The target is a helix-turn-helix DNA binding domain protein, or possibly one domain of it. Its site combines a helical surface, bearing hydrophobic and basic side chains, with neighbouring loops and strands. The binder is a nanobody, numbered sequentially along its chain.

Target sequence: MLCKLTTIKELDELPDGTTIEIEDRRGTRLYKEAGHWRSPTKTATQNMIAYVNVRRWGVTVIERGPSK

Starting nanobody: QVQLQESGGGLVQAGGSLRLSCAASGNTDSIDLMGWYRQAPGKERELVASIFSDGYIYYADSVKGRFTISRDNAKNTVYLQMNSLKPEDTAVYYCAAVVPLYGLSGRRGGPSYMYWGQGTQVTVSS

Modelled complex:
């Protein structure tokens, strides 16, 4: 039902406002804002975490942001 | 455990070049992705460029065509060649590495650790 992505290109093509869940068995969610993957609990953008997880295990799109 | 050591920062005039280096030591075989973040004053730390262990490369749009990331596998060292520098490139540049962990019992999908260097200042004057 929910879309599982496996490539960085797919992540890069997602619009701002998108929320993904990485496959870390903790339900960690990242959101895209101003072109960056972010966590509400971390000060650094999480792009490298998203990139490793998408290539190794895939990520699930929880909510896609509005079209652009 | 992974340790990262940066070098190569400094002051340079706009239009100039700098080359940053990041040497990794410790459990380097476990690193899946190395890269560079930067943090300008008053801004969050954001990704500039990264290179996977298999050679896949990512660049932020703001640096494409000006910066080149590369890796010397024999030295476990990643480089960032920064050309055509602009004042907006002024920031502390941090080397980063991601080590994925697997879940308990060897299952996939555990947390990933991110390791950071100490940071090196790059200042681009106009």
């Amino acid at each position: 039902m929910l879309c599982k992505l496996t490539t960085i290109k797919e992540l890069d093509e997602l619009p701002d406002g998108t929320t993904i869940e990485i496959e870390d068995r903790r339900g960690t969610r990242l959101y895209k804002e101003a072109g960056h993957w972010r966590s509400p609990t971390k000060t650094a953008t999480q792009n490298m975490i998203a990139y490793v997880n998408v290539r190794r295990w895939g990520v699930t799109v929880i909510e896609r942001g509005p079209s652009k | 455990q992974v340790q990262l050591q940066e070098s190569g920062g400094g002051l340079v005039q706009a239009g100039g070049s700098l080359r940053l280096s990041c040497a990794a030591s410790g459990n380097t075989d476990s690193i899946d992705l190395m890269g560079w973040y930067r943090q300008a004053p008053g801004k969050e730390r954001e990704l500039v460029a990264s290179i996977f262990s298999d050679g896949y490369i990512y660049y932020a749009d703001s640096v494409k065509g000006r910066f080149t990331i590369s890796r010397d596998n024999a030295k476990n060292t990643v480089y960032l060649q920064m050309n055509s520098l602009k004042p907006e490139d002024t920031a502390v540049y941090y080397c980063a590495a991601v080590v994925p962990l697997y879940g308990l019992s060897g299952r996939r999908g555990g947390p990933s650790y991110m390791y950071w260097g100490q940071g090196t200042q790059v200042t681009v004057s106009s």

All structures and binding effects here are computed, and however reasonable they look, none has been measured. Replacements are always in the nanobody, and the starting sequence is the first working design.

## Design 1

With p.Phe52Tyr in CDR2 and p.Ser112Asp in CDR3, predicted binding is greatly reduced. Phe52 lies against target Ile8, Tyr51, Val52 and Arg55, while Ser112 only grazes the target. The variant cannot be placed reliably, so the effects of the added hydroxyl and the new charge cannot be separated.

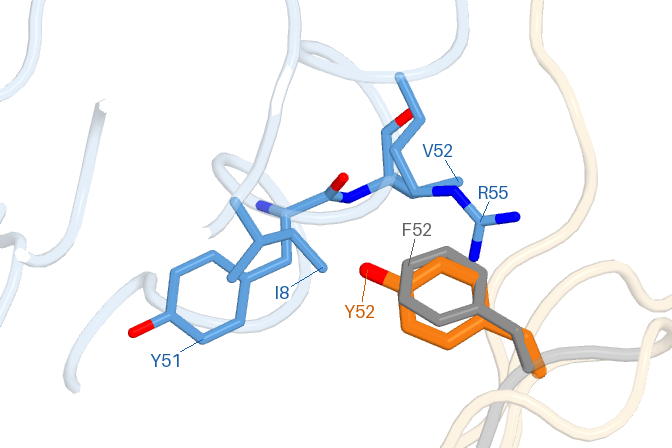
Replacement p.Phe52Tyr near Ile8, Tyr51, Val52 and Arg55, with the old side chain gray, the new one orange and target residues blue. These views use one predicted model apiece and draw its polar contacts as dashes; only those that persist from model to model count as bonds in the text.

## Design 2

Combining p.Leu33Arg in CDR1 with p.Leu104Tyr in CDR3 is expected to reduce affinity sharply. Leu33 rests on target Met48 and Val52, whereas Leu104 hardly reaches target Arg25. No dependable pose emerges. Burying arginine against hydrophobic side chains is a plausible cause, though it is not tested alone.

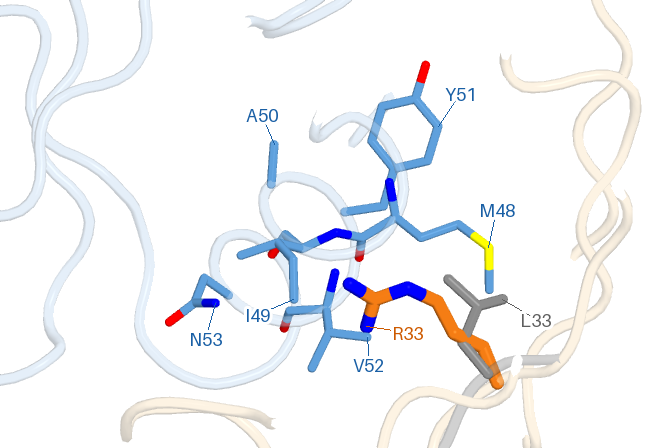
Replacement p.Leu33Arg, overlaid on the earlier pose, near target Met48, Tyr51 and Val52.

## Design 3

Predicted binding is reduced by p.Phe52Leu with CDR3's p.Pro100Glu. Leucine keeps target Ile8 and Arg55 but loses Tyr51 and Val52. Glutamate keeps target Val52 but gives up proline's contacts with Arg56 and Trp57. Both thin the packing, so either could be responsible.

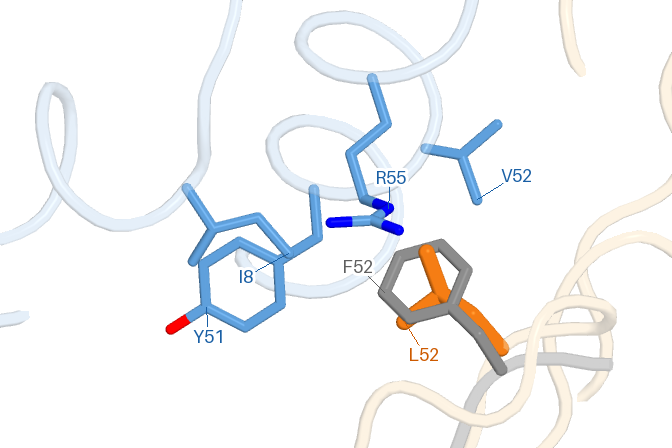
Replacement p.Phe52Leu beside target Ile8, Tyr51, Val52 and Arg55.

## Design 4

The CDR1 replacement p.Asp32Thr leaves predicted binding essentially unchanged. Aspartate's salt bridge to target Arg56 gives way to a hydrogen bond, and threonine adds packing on target Val52. The exchange seems even, and Asp32 stays.

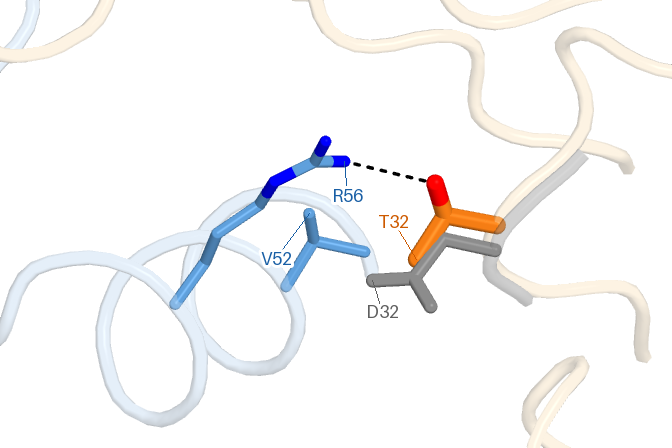
Replacement p.Asp32Thr beside target Val52 and Arg56.

## Design 5

Together, p.Ser50Asp in CDR2 and p.Val98Lys in CDR3 greatly reduce predicted binding. Ser50 sits against target Met48, and Val98 against Met48, Ile49 and Val52. The variant has no trustworthy pose, perhaps because charges shed their water only at a cost that this nonpolar patch cannot repay.

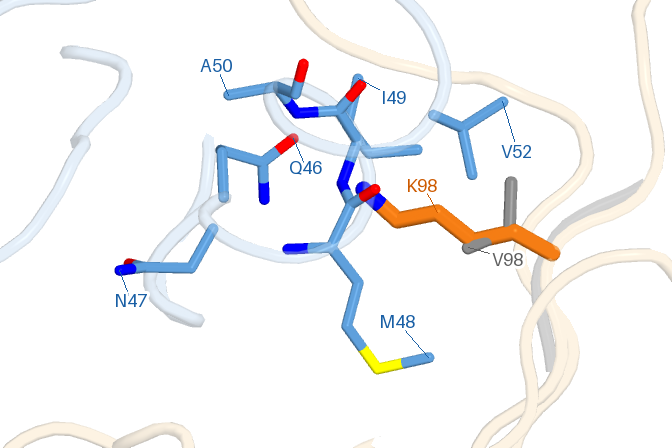
Replacement p.Val98Lys, overlaid on the earlier pose, near target Met48, Ile49 and Val52.

## Design 6

Pairing p.Asp32Arg with CDR2's p.Tyr56Trp is expected to reduce affinity severely. Asp32 pairs with target Arg56, and Tyr56 leans on target Ile8 and Arg55. Charge reversal could repel Arg56 and tryptophan could crowd its neighbours, but no reliable complex is available to distinguish these.

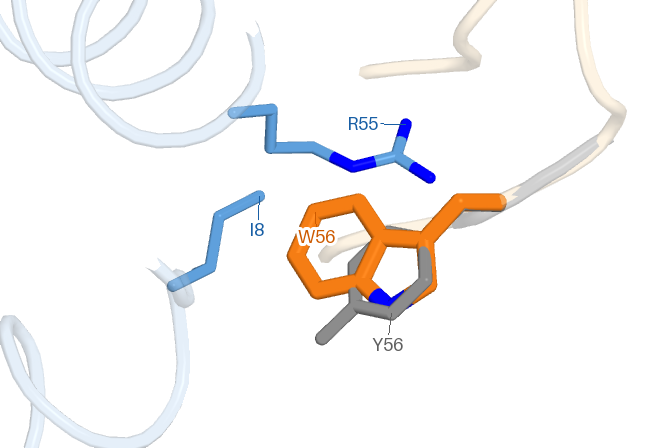
Replacement p.Tyr56Trp, overlaid on the earlier pose, near target Ile8 and Arg55.

## Design 7

Predicted binding is about the same with p.Leu101Ala and p.Gly109Ala, both in CDR3. Position 101 loses a marginal touch on target Trp57, and position 109 still only brushes the loop around target Arg25. Neither seems to bear much load, and neither replacement is kept.

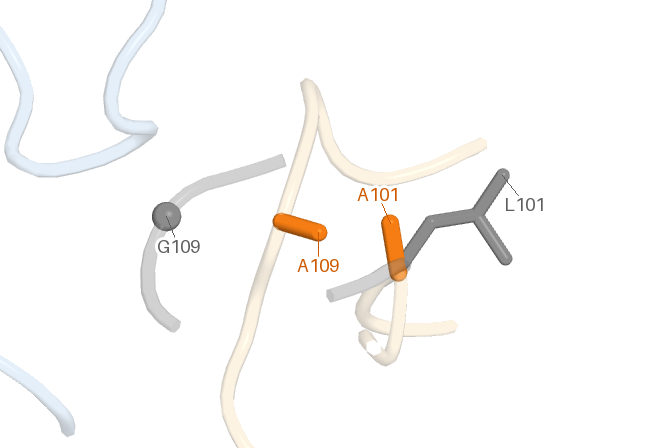
Replacements p.Leu101Ala and p.Gly109Ala, with the old binder overlaid on the new pose and no target residue close enough to draw.

## Design 8

Introducing p.Gly35Tyr in CDR1 and p.Ala97His in CDR3 brings a large reduction in predicted binding. Both original residues are tiny and just reach target Met48. No convincing pose is found; the rings may have too little room, at the interface or within the nanobody itself.

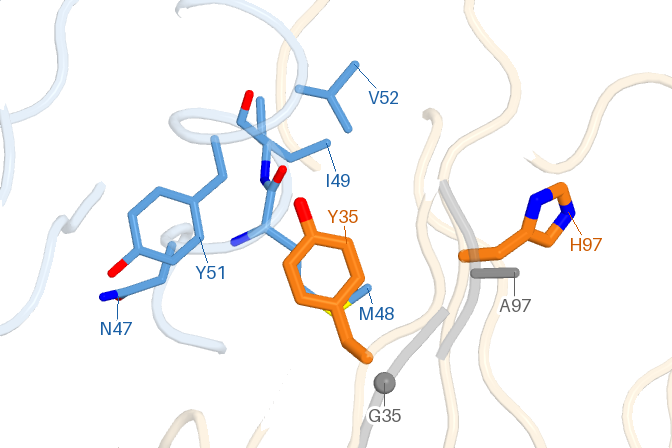
Replacements p.Gly35Tyr and p.Ala97His, overlaid on the earlier pose, near target Met48, Ile49 and Val52.

## Design 9

With p.Asp32Glu and CDR3's p.Pro111Asp, predicted binding is improved. Glu32 preserves the salt bridge to target Arg56 and adds packing on it and Val52. Pro111 lay against target Arg26; aspartate instead engages Arg25 through a salt bridge, packing and a hydrogen bond to its backbone. These gains apparently outweigh the like charge of nearby target Asp24 and some packing lost by binder Pro100 and Tyr102. This becomes the working design.

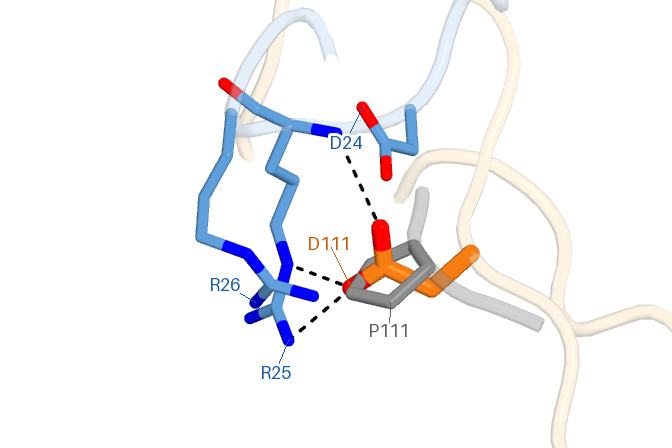
Replacement p.Pro111Asp beside target Asp24, Arg25 and Arg26.

## Design 10

On its own, p.Pro100Arg leaves predicted binding unchanged. Arginine retains target Trp57 and trades packing on Arg56 for hydrogen bonds to Asn53 and the Glu23 backbone. Framework contacts also rearrange, with no evident net benefit, so proline stays.

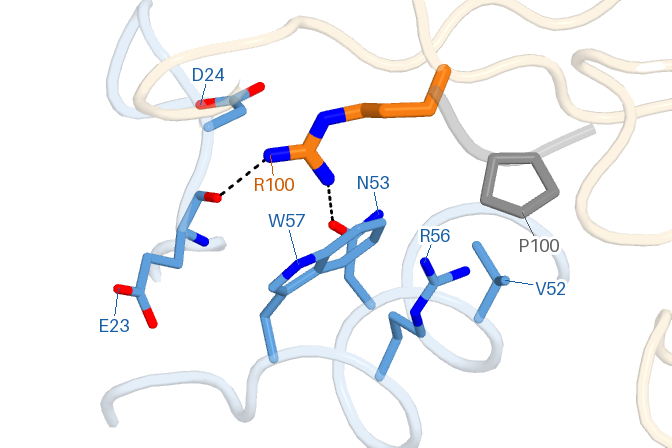
Replacement p.Pro100Arg near target Glu23, Asn53, Arg56 and Trp57.

## Design 11

In CDR2, p.Tyr58Arg is expected to enhance affinity. Tyrosine packs only on target Tyr51. Arginine keeps that contact, adds Ile8 and forms a salt bridge with Asp12. Its long stem probably suits the hydrophobic surface while its charged tip reaches the acid beyond. Arg58 joins the working design.

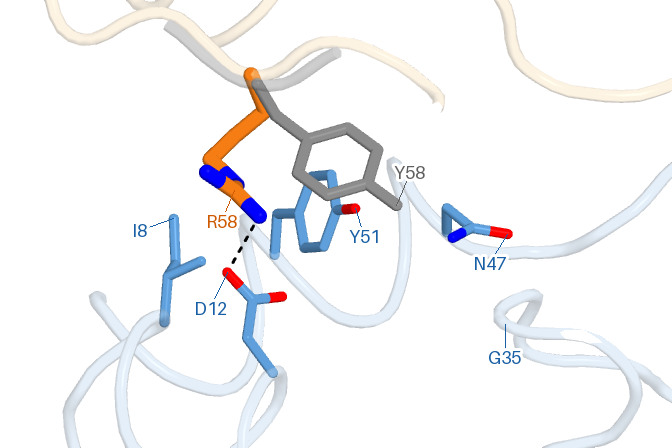
Replacement p.Tyr58Arg near target Ile8, Asp12 and Tyr51.

## Design 12

Predicted binding is strongly reduced by CDR1's p.Met34Glu with p.Phe52Lys. Position 34 scarcely meets target Met48 before or after. Lysine loses target Ile8, Tyr51 and Val52 and sets its positive charge beside Arg55, and the pose shifts. Repulsion and lost packing are likely contributors, though glutamate might also disturb the nanobody's core.

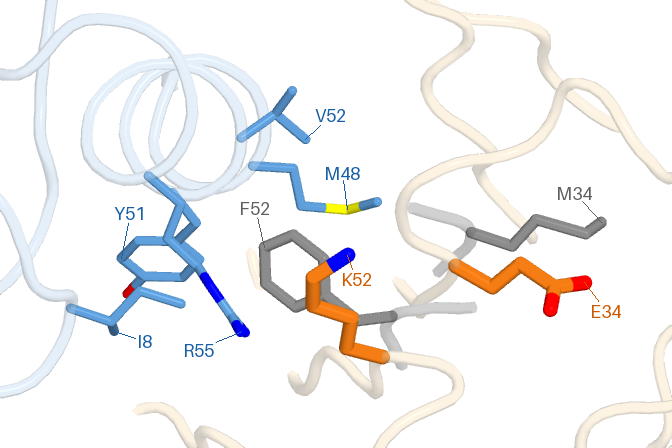
Replacements p.Phe52Lys and p.Met34Glu near target Ile8, Met48, Tyr51, Val52 and Arg55.

## Design 13

The CDR3 replacement p.Arg107Tyr is expected to reduce affinity. Arginine has no persistent target contact, whereas tyrosine packs on target Arg25. The contacts do not explain the loss, and Arg107 remains.

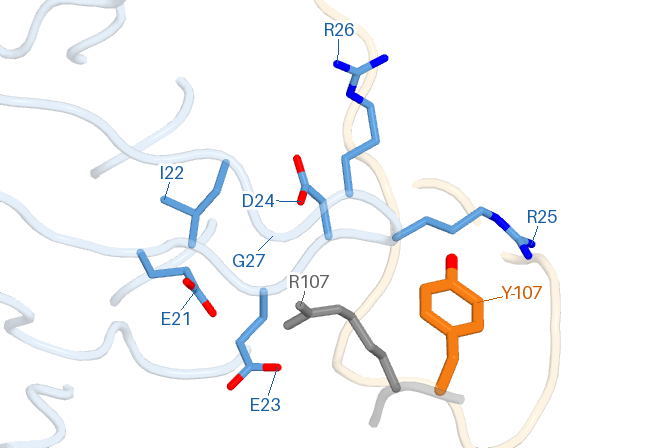
Replacement p.Arg107Tyr near target Glu23, Asp24 and Arg25.

## Design 14

Reverting with p.Glu32Asp makes no appreciable difference to predicted binding. The salt bridge to target Arg56 survives, while packing moves from Arg56 to Val52. Either acid serves, which suggests that Asp111 supplied most of the gain in design 9. Glu32 is retained.

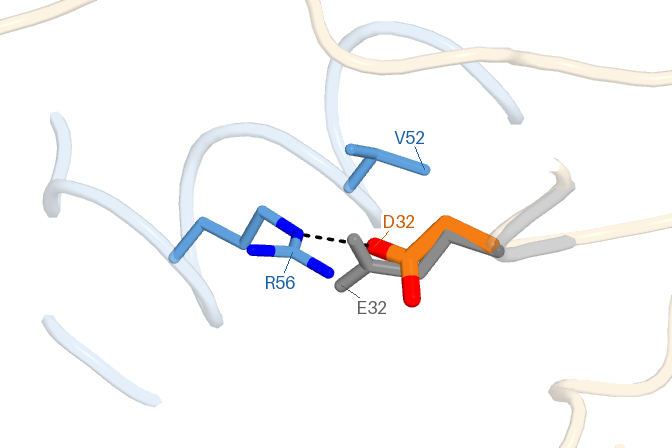
Replacement p.Glu32Asp beside target Val52 and Arg56.

## Design 15

Predicted binding is unchanged by p.Gly110Arg in CDR3. Glycine makes a backbone hydrogen bond with target Glu23. Arginine bonds to the Glu23 and Arg25 backbones, adds a Glu23 salt bridge and packs on Asp24 and Trp57. Binder Arg107 also gains contacts, but Glu32, Pro100 and Asp111 lose some, perhaps cancelling the benefit. Glycine stays.

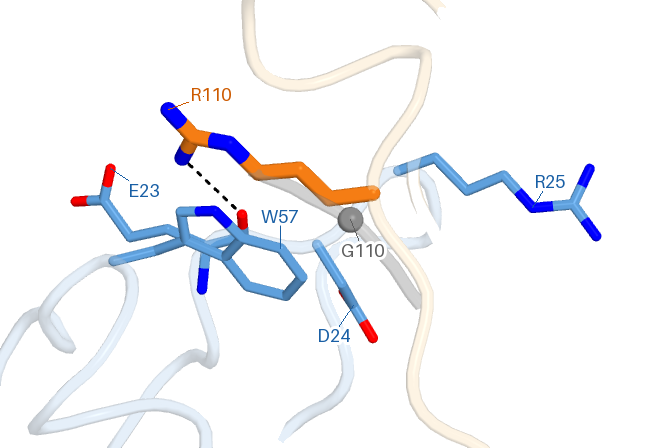
Replacement p.Gly110Arg near target Glu23, Asp24, Arg25 and Trp57.

## Design 16

Making p.Glu32Asn and p.Asp111Pro together is expected to reduce affinity greatly. Asparagine packs on target Val52 but abandons Arg56, while proline forfeits every Arg25 contact and merely skims Arg26. Neutral threonine was tolerated at position 32 but still bonded to Arg56; releasing both target arginines probably explains this loss.

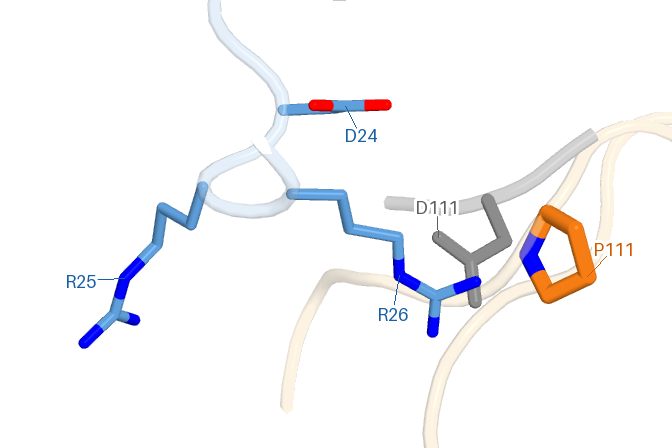
Replacement p.Asp111Pro beside target Asp24, Arg25 and Arg26.

## Design 17

With p.Phe52Tyr and p.Tyr56Asp, predicted binding is improved, and both are kept. Tyr52 holds on to target Ile8 and Arg55, exchanging packing on Tyr51 and Val52 for a hydrogen bond to the Tyr51 backbone. Position 56 trades packing on target Ile8 for a salt bridge to Arg55. Neither earns the credit alone, but tyrosine evidently can fit at 52, which casts suspicion on p.Ser112Asp in design 1.

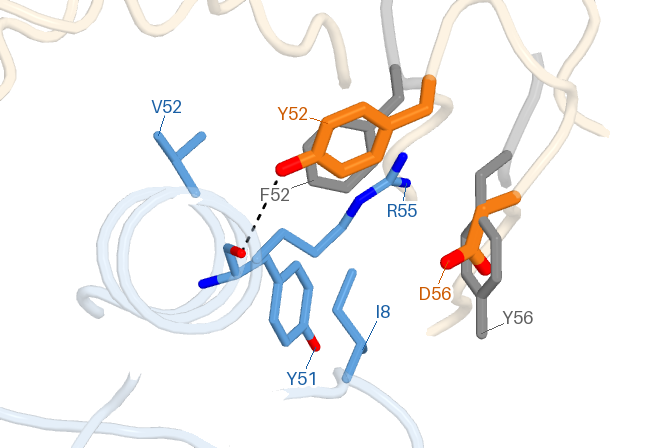
Replacements p.Phe52Tyr and p.Tyr56Asp near target Ile8, Tyr51, Val52 and Arg55.

## What this target wants

Design 17 is the best overall, carrying p.Asp32Glu, p.Phe52Tyr, p.Tyr56Asp, p.Tyr58Arg and p.Pro111Asp. Its interface is modelled with confidence, and its predicted binding is greatly improved over the start.

Final nanobody: QVQLQESGGGLVQAGGSLRLSCAASGNTDSIELMGWYRQAPGKERELVASIYSDGDIRYADSVKGRFTISRDNAKNTVYLQMNSLKPEDTAVYYCAAVVPLYGLSGRRGGDSYMYWGQGTQVTVSS

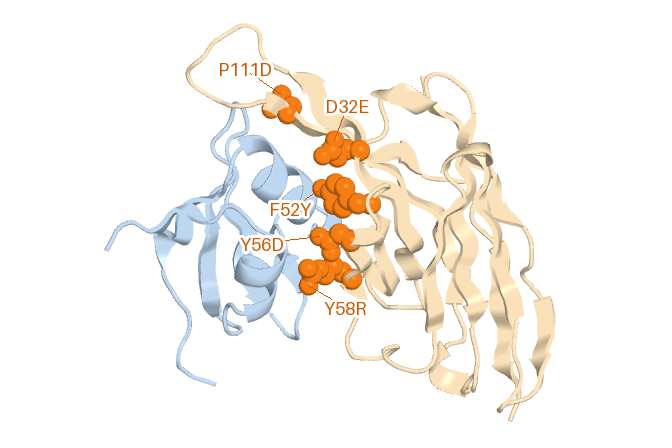
The final complex, with the target pale blue, the binder pale orange and side chains that differ from the start as orange spheres.

The predictions favor an uncharged centre with complementary charges around it. Binder Leu33, Tyr37, Leu47, Ser50, Ala96 and Val98 cover target Met48 and its helical neighbours, while the framework hydrogen-bonds to the Thr45 backbone. Binder position 52 does best with an aromatic ring against target Ile8 and Arg55.

At the rim, the models favor binder acids at 54 and 56 facing target Arg55, an acid or hydrogen-bonding threonine at 32 facing Arg56, aspartate at 111 by Arg25, and arginine at 58 reaching Asp12.

They disfavor charges or bulky rings around target Met48 and positive side chains facing Arg55 or Arg56, although these warnings rest on paired replacements. Extra CDR3 contacts are not enough in themselves: arginine at binder 100 or 110 brings no predicted gain, and tyrosine at 107 brings a predicted loss.